The target is a DUF218 domain-containing protein from Caulobacteraceae.

Target sequence: MPNRLIVILGAAVRPDGRASPALIRRIDGGFRLAMAHPESLVFCSGGVGRYGPSEASIMAERLLAMGLAPERLVLDEASLDTLQTVVAAARFIRAEGLPGAIVCTDSYHTPRTRLCFAALGFSSLDGSVKAGPRHMGWPAWLRMRLREAPAIPYDGVLALTKRAGL

Starting binder sequence: MYVSFERRGDKLIYTIELRSKALPGITLRMILTVDSAREAVEEFEKMLAMLRRHIENARGAPEYRRELIEIYRAAYELYREARERARGES

Computed backbone of the complex, before any changes:
């Protein structure tokens, strides 16, 4: 348990290439987890969405500026969705012989992410950052919860189909 | 694998980057920015110790382990260069 992989899931990058508020929350939460778990590697996951640079590279840059030791960083610049992130993290967890993950994403997204890990046979802990109605407003928060509902069973089934390829 | 050393103003910048073939999509990118060669030596000692641990942990993933050894060798070469520079700062 002591050296679980801290997995930071990506969020939007602004048109000028800067991190969105959601991405900043996830990075800062990941840093707090990294300080609380000094033996853990930090897995920065997210490719290039609508605007570059990659979400993973923005995470790494900010974490280094905040003082994270560079040898603790692992970048996944290829993943474009939750399942891809979880598969990449799972492969890394297995290669390093780690006990599992600590999931760092917004709290509304954490159930789907943890279901994906469970479907692949990997242990995960909740390391979410707060993203409730007070942080993002009621319409946006409700929209995210409604989007998550159908995605959970879809990603769960898809994750099971990817388990053998690990 | 990309390895570099650069002086930028009063900063020393060391970079090691490996895009893993064993774990497609994964990049190990170590950028060390320090104020002096003495600081670089201290940081590389920590980095080498951590890399040794990861190499031991990766016994079940031989292709990934080989990549970690490549990174370790590169880090060790930069460490030796930093030690030589630190002697010149005395």
């Amino acid at each position: 348990m002591p050296n679980r992989l801290i997995v930071i899931l990506g969020a939007a990058v602004r048109p000028d290439g800067r991190a969105s508020p959601a991405l900043i929350r996830r990075i800062d939460g990941g840093f707090r987890l990294a300080m609380a778990h000094p033996e853990s590697l930090v897995f920065c996951s997210g490719g290039v969405g609508r605007y570059g640079p990659s979400e993973a590279s923005i995470m790494a840059e900010r974490l280094l500026a905040m003082g994270l030791a560079p040898e603790r960083l692992v970048l996944d610049e290829a993943s474009l969705d939750t399942l891809q992130t979880v598969v990449a993290a799972a492969r890394f967890i297995r290669a390093e012989g780690l006990p599992g993950a600590i999931v760092c994403t917004d709290s509304y997204h954490t159930p789907r992410t943890r279901l994906c890990f469970a479907a692949l046979g990997f242990s995960s802990l909740d390391g979410s950052v707060k993203a409730g109605p007070r942080h993002m407003g009621w319409p946006a928060w409700l929209r995210m919860r409604l989007r998550e509902a159908p995605a959970i069973p879809y990603d769960g089934v898809l994750a099971l189909t990817k388990r053998a390829g690990l | 694998m990309y390895v570099s050393f650069e002086r930028r103003g009063d900063k020393l910048i060391y970079t090691i980057e490996l895009r893993s073939k064993a774990l497609p999509g994964i990049t190990l990118r170590m950028i060390l920015t320090v104020d002096s060669a003495r600081e670089a030596v201290e940081e590389f000692e920590k980095m080498l110790a951590m890399l040794r641990r990861h190499i031991e942990n990766a016994r079940g993933a031989p292709e990934y382990r080989r990549e970690l050894i490549e990174i370790y060798r590169a880090a060790y070469e930069l460490y030796r260069e930093a030690r030589e520079r630190a002697r010149g700062e005395s």

Every structure and binding outcome here is a computed prediction rather than a measurement.

## Trial 1: I26M

Carrying I26M, the binder is predicted to interact with the target far more weakly than the starting design, our first template. I26, on the binder's third strand, rests against target F43 and D76, whereas M26 only grazes target A88. The pose shifts, and the binder loses its L23 contact with target A95, its L28 contact with V74, and the backbone hydrogen bond from T27 to L75. Isoleucine's branched shape may steady this strand better than flexible methionine.

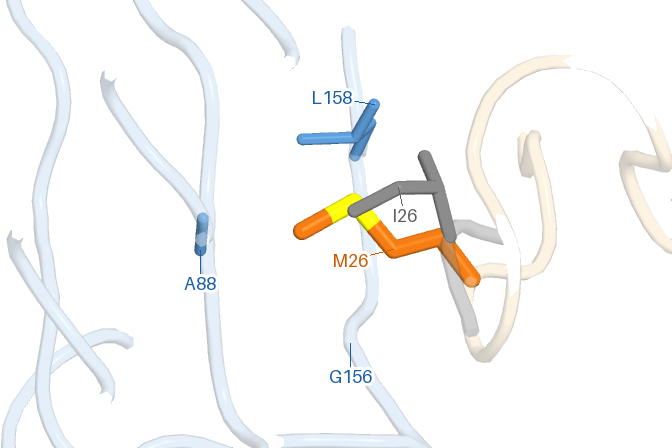
I26M with target A88, G156 and L158, the old binder laid onto the new pose (old side chain gray, new one orange, target residues blue). These views use one predicted model apiece and draw its polar contacts as dashes; the discussion ignores those that don't recur across predictions.

## Trial 2: L68M

Grafting L68M onto the template greatly loosens its predicted grip. L68, in the binder's second helix, only brushes target E96, yet the variant cannot be placed reliably on the target. So faint a contact doesn't explain the loss; leucine may instead support the binder's own fold.

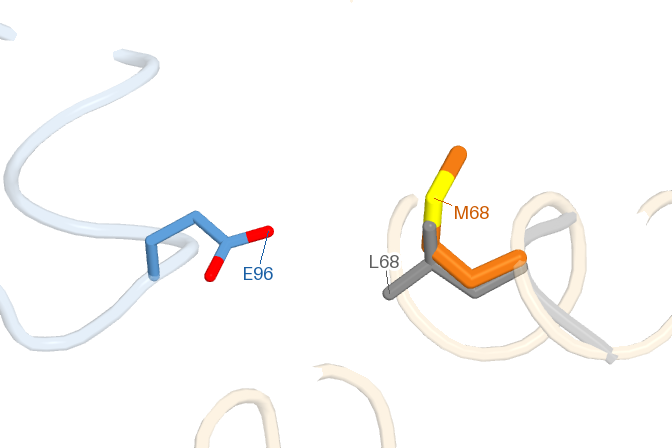
L68M with target E96, the variant laid onto the earlier pose.

## Trial 3: Y64H

Bottom line on Y64H: improved predicted binding. Like the tyrosine, this second-helix histidine lies against target F92, A95 and E96 and hydrogen-bonds to E96. Elsewhere, binder M30 picks up target P70. Perhaps the smaller ring lets the binder settle closer while still serving the acidic side chain. Y64H joins the template.

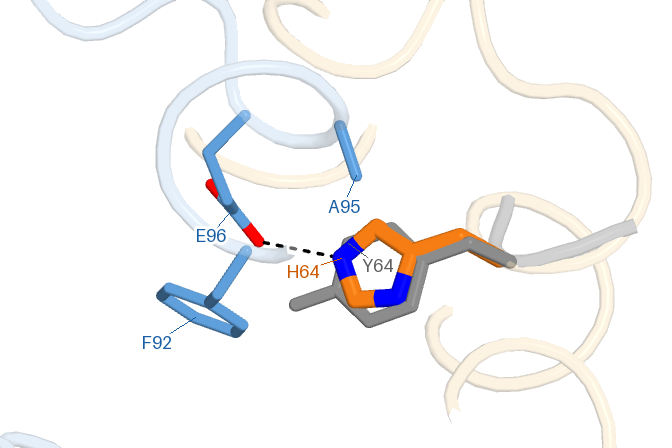
Y64H with target F92, A95 and E96.

## Trial 4: E81Q

If E81Q is made, the binder is expected to bind about equally well. Neither side chain at this second-helix position keeps contact with the target, which probably explains why removing the charge matters little. The template keeps E81.

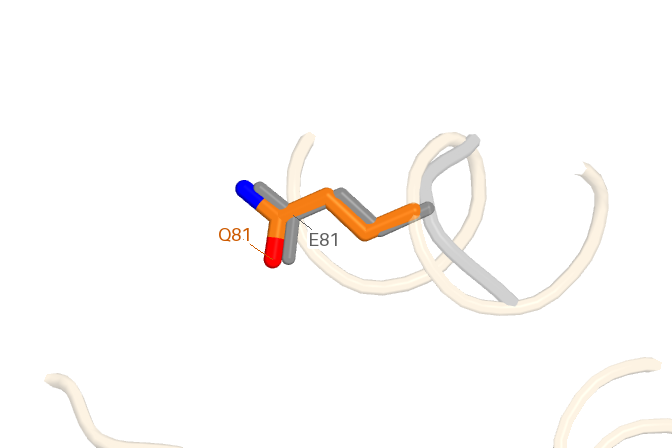
E81Q, with no target residue near enough to draw.

## Trial 5: I26Y and K46E

All told, the I26Y and K46E variant is predicted to bind far more weakly. No dependable pose emerges. Tyrosine may be too bulky for I26's place against target F43 and D76. Meanwhile, K46 in the binder's first helix just reaches target E71, so glutamate there could bring repulsion. Either edit could be responsible, and neither is kept.

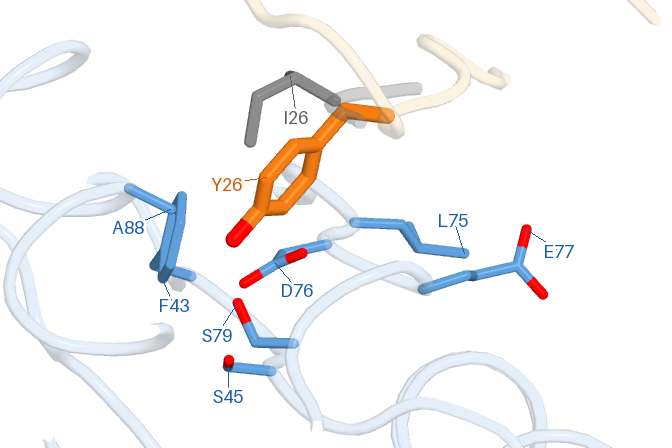
I26Y with target residues including F43, L75 and D76, the variant laid onto the earlier pose.

## Trial 6: T33V

If T33V is made, predicted binding is comparable. Valine swaps a hydroxyl for a methyl on the binder's third strand, but neither residue has a lasting target contact. The template stays as it is.

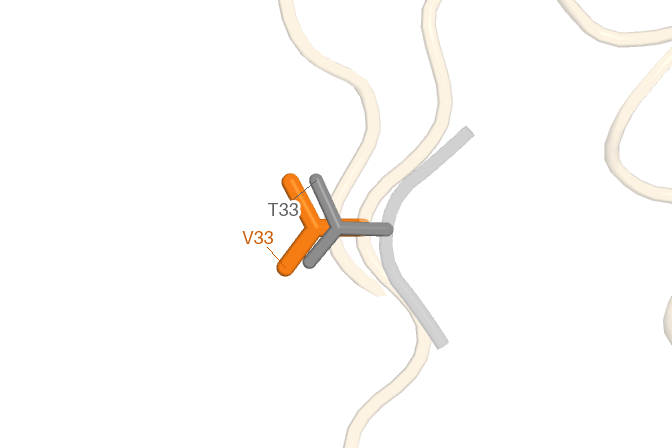
T33V, with no target residue near enough to draw.

## Trial 7: L28M and G88R

Carrying L28M and G88R, the binder forms a stronger predicted interaction than the template. On the third strand, M28 gives up leucine's contact with target V74, while binder L32 gains one with target P70. Position 88, in the binder's second helix, has no steady target contact before or after. Arginine suits a helix better than glycine, but the contacts offer no clear explanation, and the credit cannot be divided. Both edits enter the template.

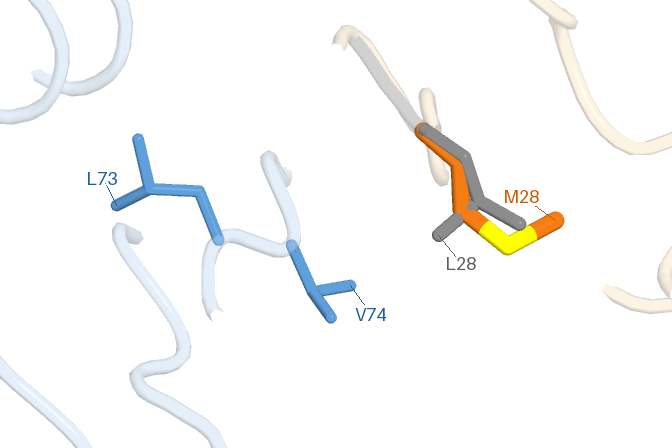
L28M with target L73 and V74.

## Trial 8: I31L and A61N

Grafting I31L and A61N onto the template loosens its modelled grip. Third-strand I31 skims target L64 and P70, while leucine presses on L64 alone. The binder's loop residue 61 meets target A95 as either alanine or asparagine, and binder R29 loses a contact with target L75. The strand may sit differently, or asparagine may suit A95's methyl group poorly. Both edits are dropped.

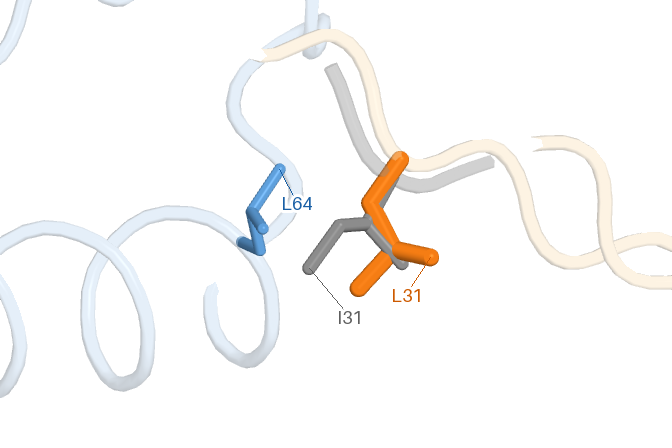
I31L with target L64.

## Trial 9: L68A

Bottom line on L68A: much poorer predicted binding. As with methionine, no convincing pose is found. Since L68 hardly reaches target E96, the two results suggest that leucine's shape matters within the binder, perhaps by positioning the helix that carries H64. L68 stays.

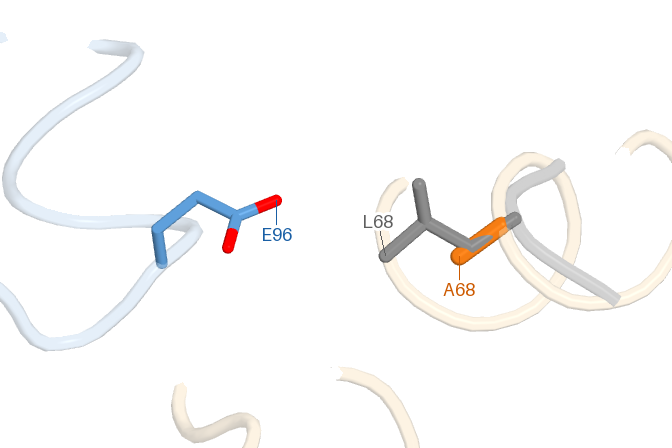
L68A with target E96, the variant laid onto the earlier pose.

## Trial 10: R29Y

If R29Y is made, the binder is predicted to bind much worse. R29, on the third strand, leans on target L75 and forms a salt bridge with target E77. Tyrosine keeps the L75 contact but has no positive charge, so the missing salt bridge is the likely cause. The template keeps R29.

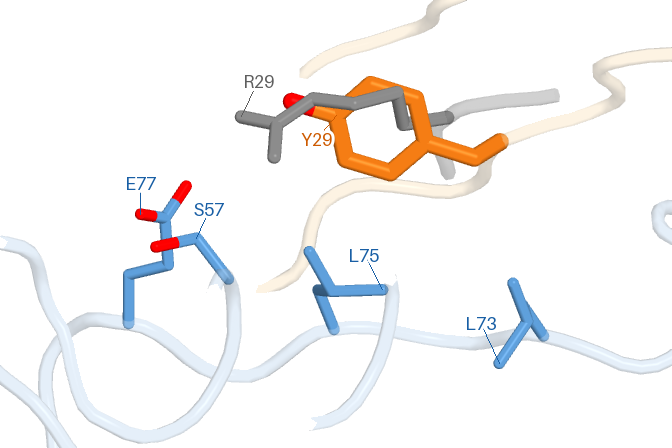
R29Y with target S57, L73, L75 and E77.

## Trial 11: I26K and M30H

All told, the I26K and M30H variant binds far more weakly in the prediction. Its position on the target is uncertain. In the template, these third-strand residues cover target F43 and D76 (I26) and target P70 and E71 (M30). Charged or polar replacements may suit this packing poorly despite the nearby acids, though their separate effects are unknown. Neither is kept.

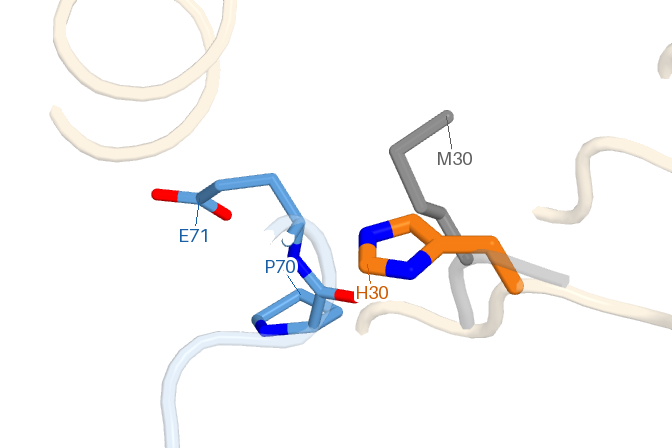
M30H with target P70 and E71, the variant laid onto the earlier pose.

## Trial 12: L23M and I26L

If L23M and I26L are made, predicted binding is far poorer. The binder's loop residue 23 still meets target R91, F92 and A95, and L26 adds target F92 to the existing F43 and D76 contacts. Binder L32 loses target P70, but these changes hardly explain so large a drop. The template is unchanged.

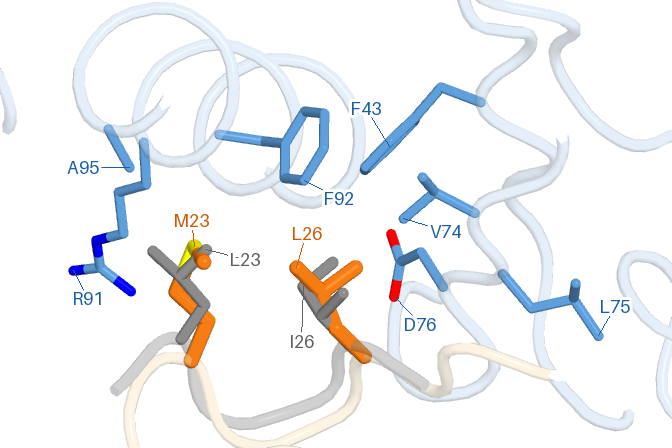
I26L and L23M with target residues including F43, D76, R91, F92 and A95.

## Trial 13: I26L

Carrying I26L alone, the binder forms a weaker predicted interaction than the template. L26 again touches target F43, D76 and F92, so an extra contact need not mean a better fit. Leucine, like methionine, lacks the branch next to the backbone that suits isoleucine to a strand. The drop is milder than in trial 12, suggesting that L23M added to that loss. I26 stays.

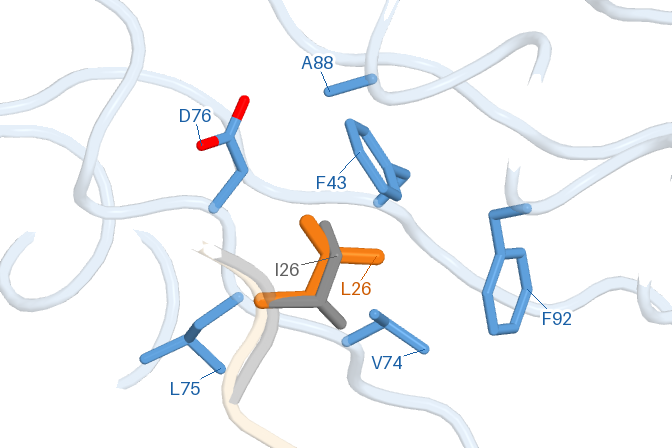
I26L with target residues including F43, D76 and F92.

## Trial 14: G25F and A61M

Grafting G25F and A61M onto the template sharply loosens its predicted grip. The variant has no trustworthy pose. Both edits enlarge small binder loop residues: G25 skirts target L75 through A78, and A61 sits against target A95. Crowding at either site is plausible, as is loss of a turn that needs glycine. Neither edit is kept.

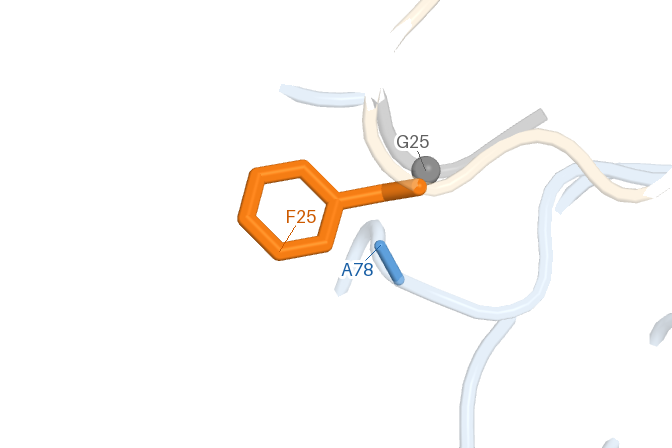
G25F with target A78, the variant laid onto the earlier pose.

## Trial 15: M50F

Bottom line on M50F: improved predicted binding. In the binder's first helix, M50 contacts target L41, E71 and R72, and phenylalanine keeps all of these while reaching E39. The binder's loop also gains backbone hydrogen bonds, from R59 to target E96 and from G60 and A61 to target A95. Binder R29 loses target L75, and binder L32 loses target P70. The broad ring probably fills this patch better and helps seat the loop. M50F is kept.

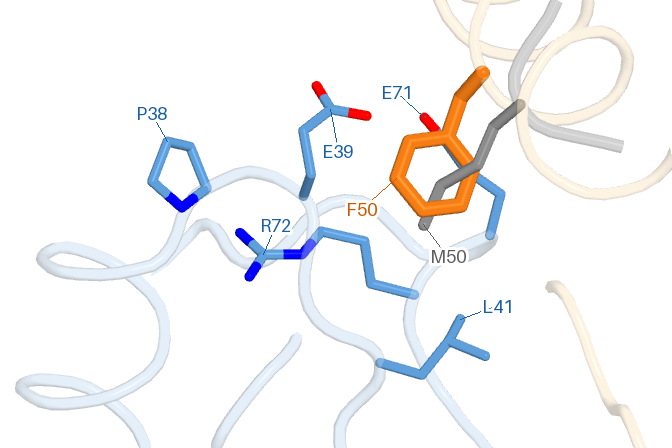
M50F with target P38, E39, L41, E71 and R72.

## The resulting design

The best design combines L28M, M50F, Y64H and G88R. It is predicted to bind far better than the starting design, with a confidently modelled interface.

Final binder sequence: MYVSFERRGDKLIYTIELRSKALPGITMRMILTVDSAREAVEEFEKMLAFLRRHIENARGAPEHRRELIEIYRAAYELYREARERARRES

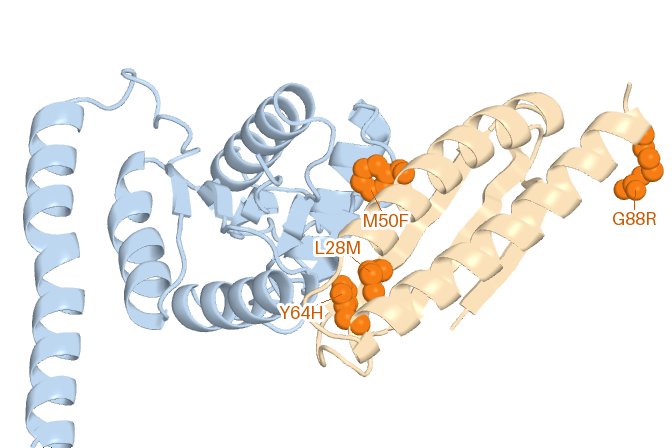
The final complex, with the target pale blue, the binder pale orange and side chains that differ from the start as orange spheres.

## What this target wants

The predictions favor a binder strand that pairs with the target's backbone, here through T27 and target L75. Along it, they favor isoleucine at 26 against target F43 and D76, and a positive charge at 29 for target E77. Binder M30 covers target P70 and E71, though it was never changed alone.

Around target L41, they favor an aromatic ring at binder position 50, accompanied in the final model by M47 against target E71 and a salt bridge from R53 to target E39. The target helix spanning R91 to E96 takes leucine at binder position 23, backbone hydrogen bonds from binder residues 59 to 61, and hydrogen bonds to E96 from binder H54 and H64.

The predictions argue against replacing binder I26 or L68, even with similar hydrophobic residues, and against removing R29's charge. Enlarging binder G25 or A61 also looks risky, although the evidence comes only from paired edits. Conservative edits away from the interface, at binder positions 33 and 81, make little predicted difference.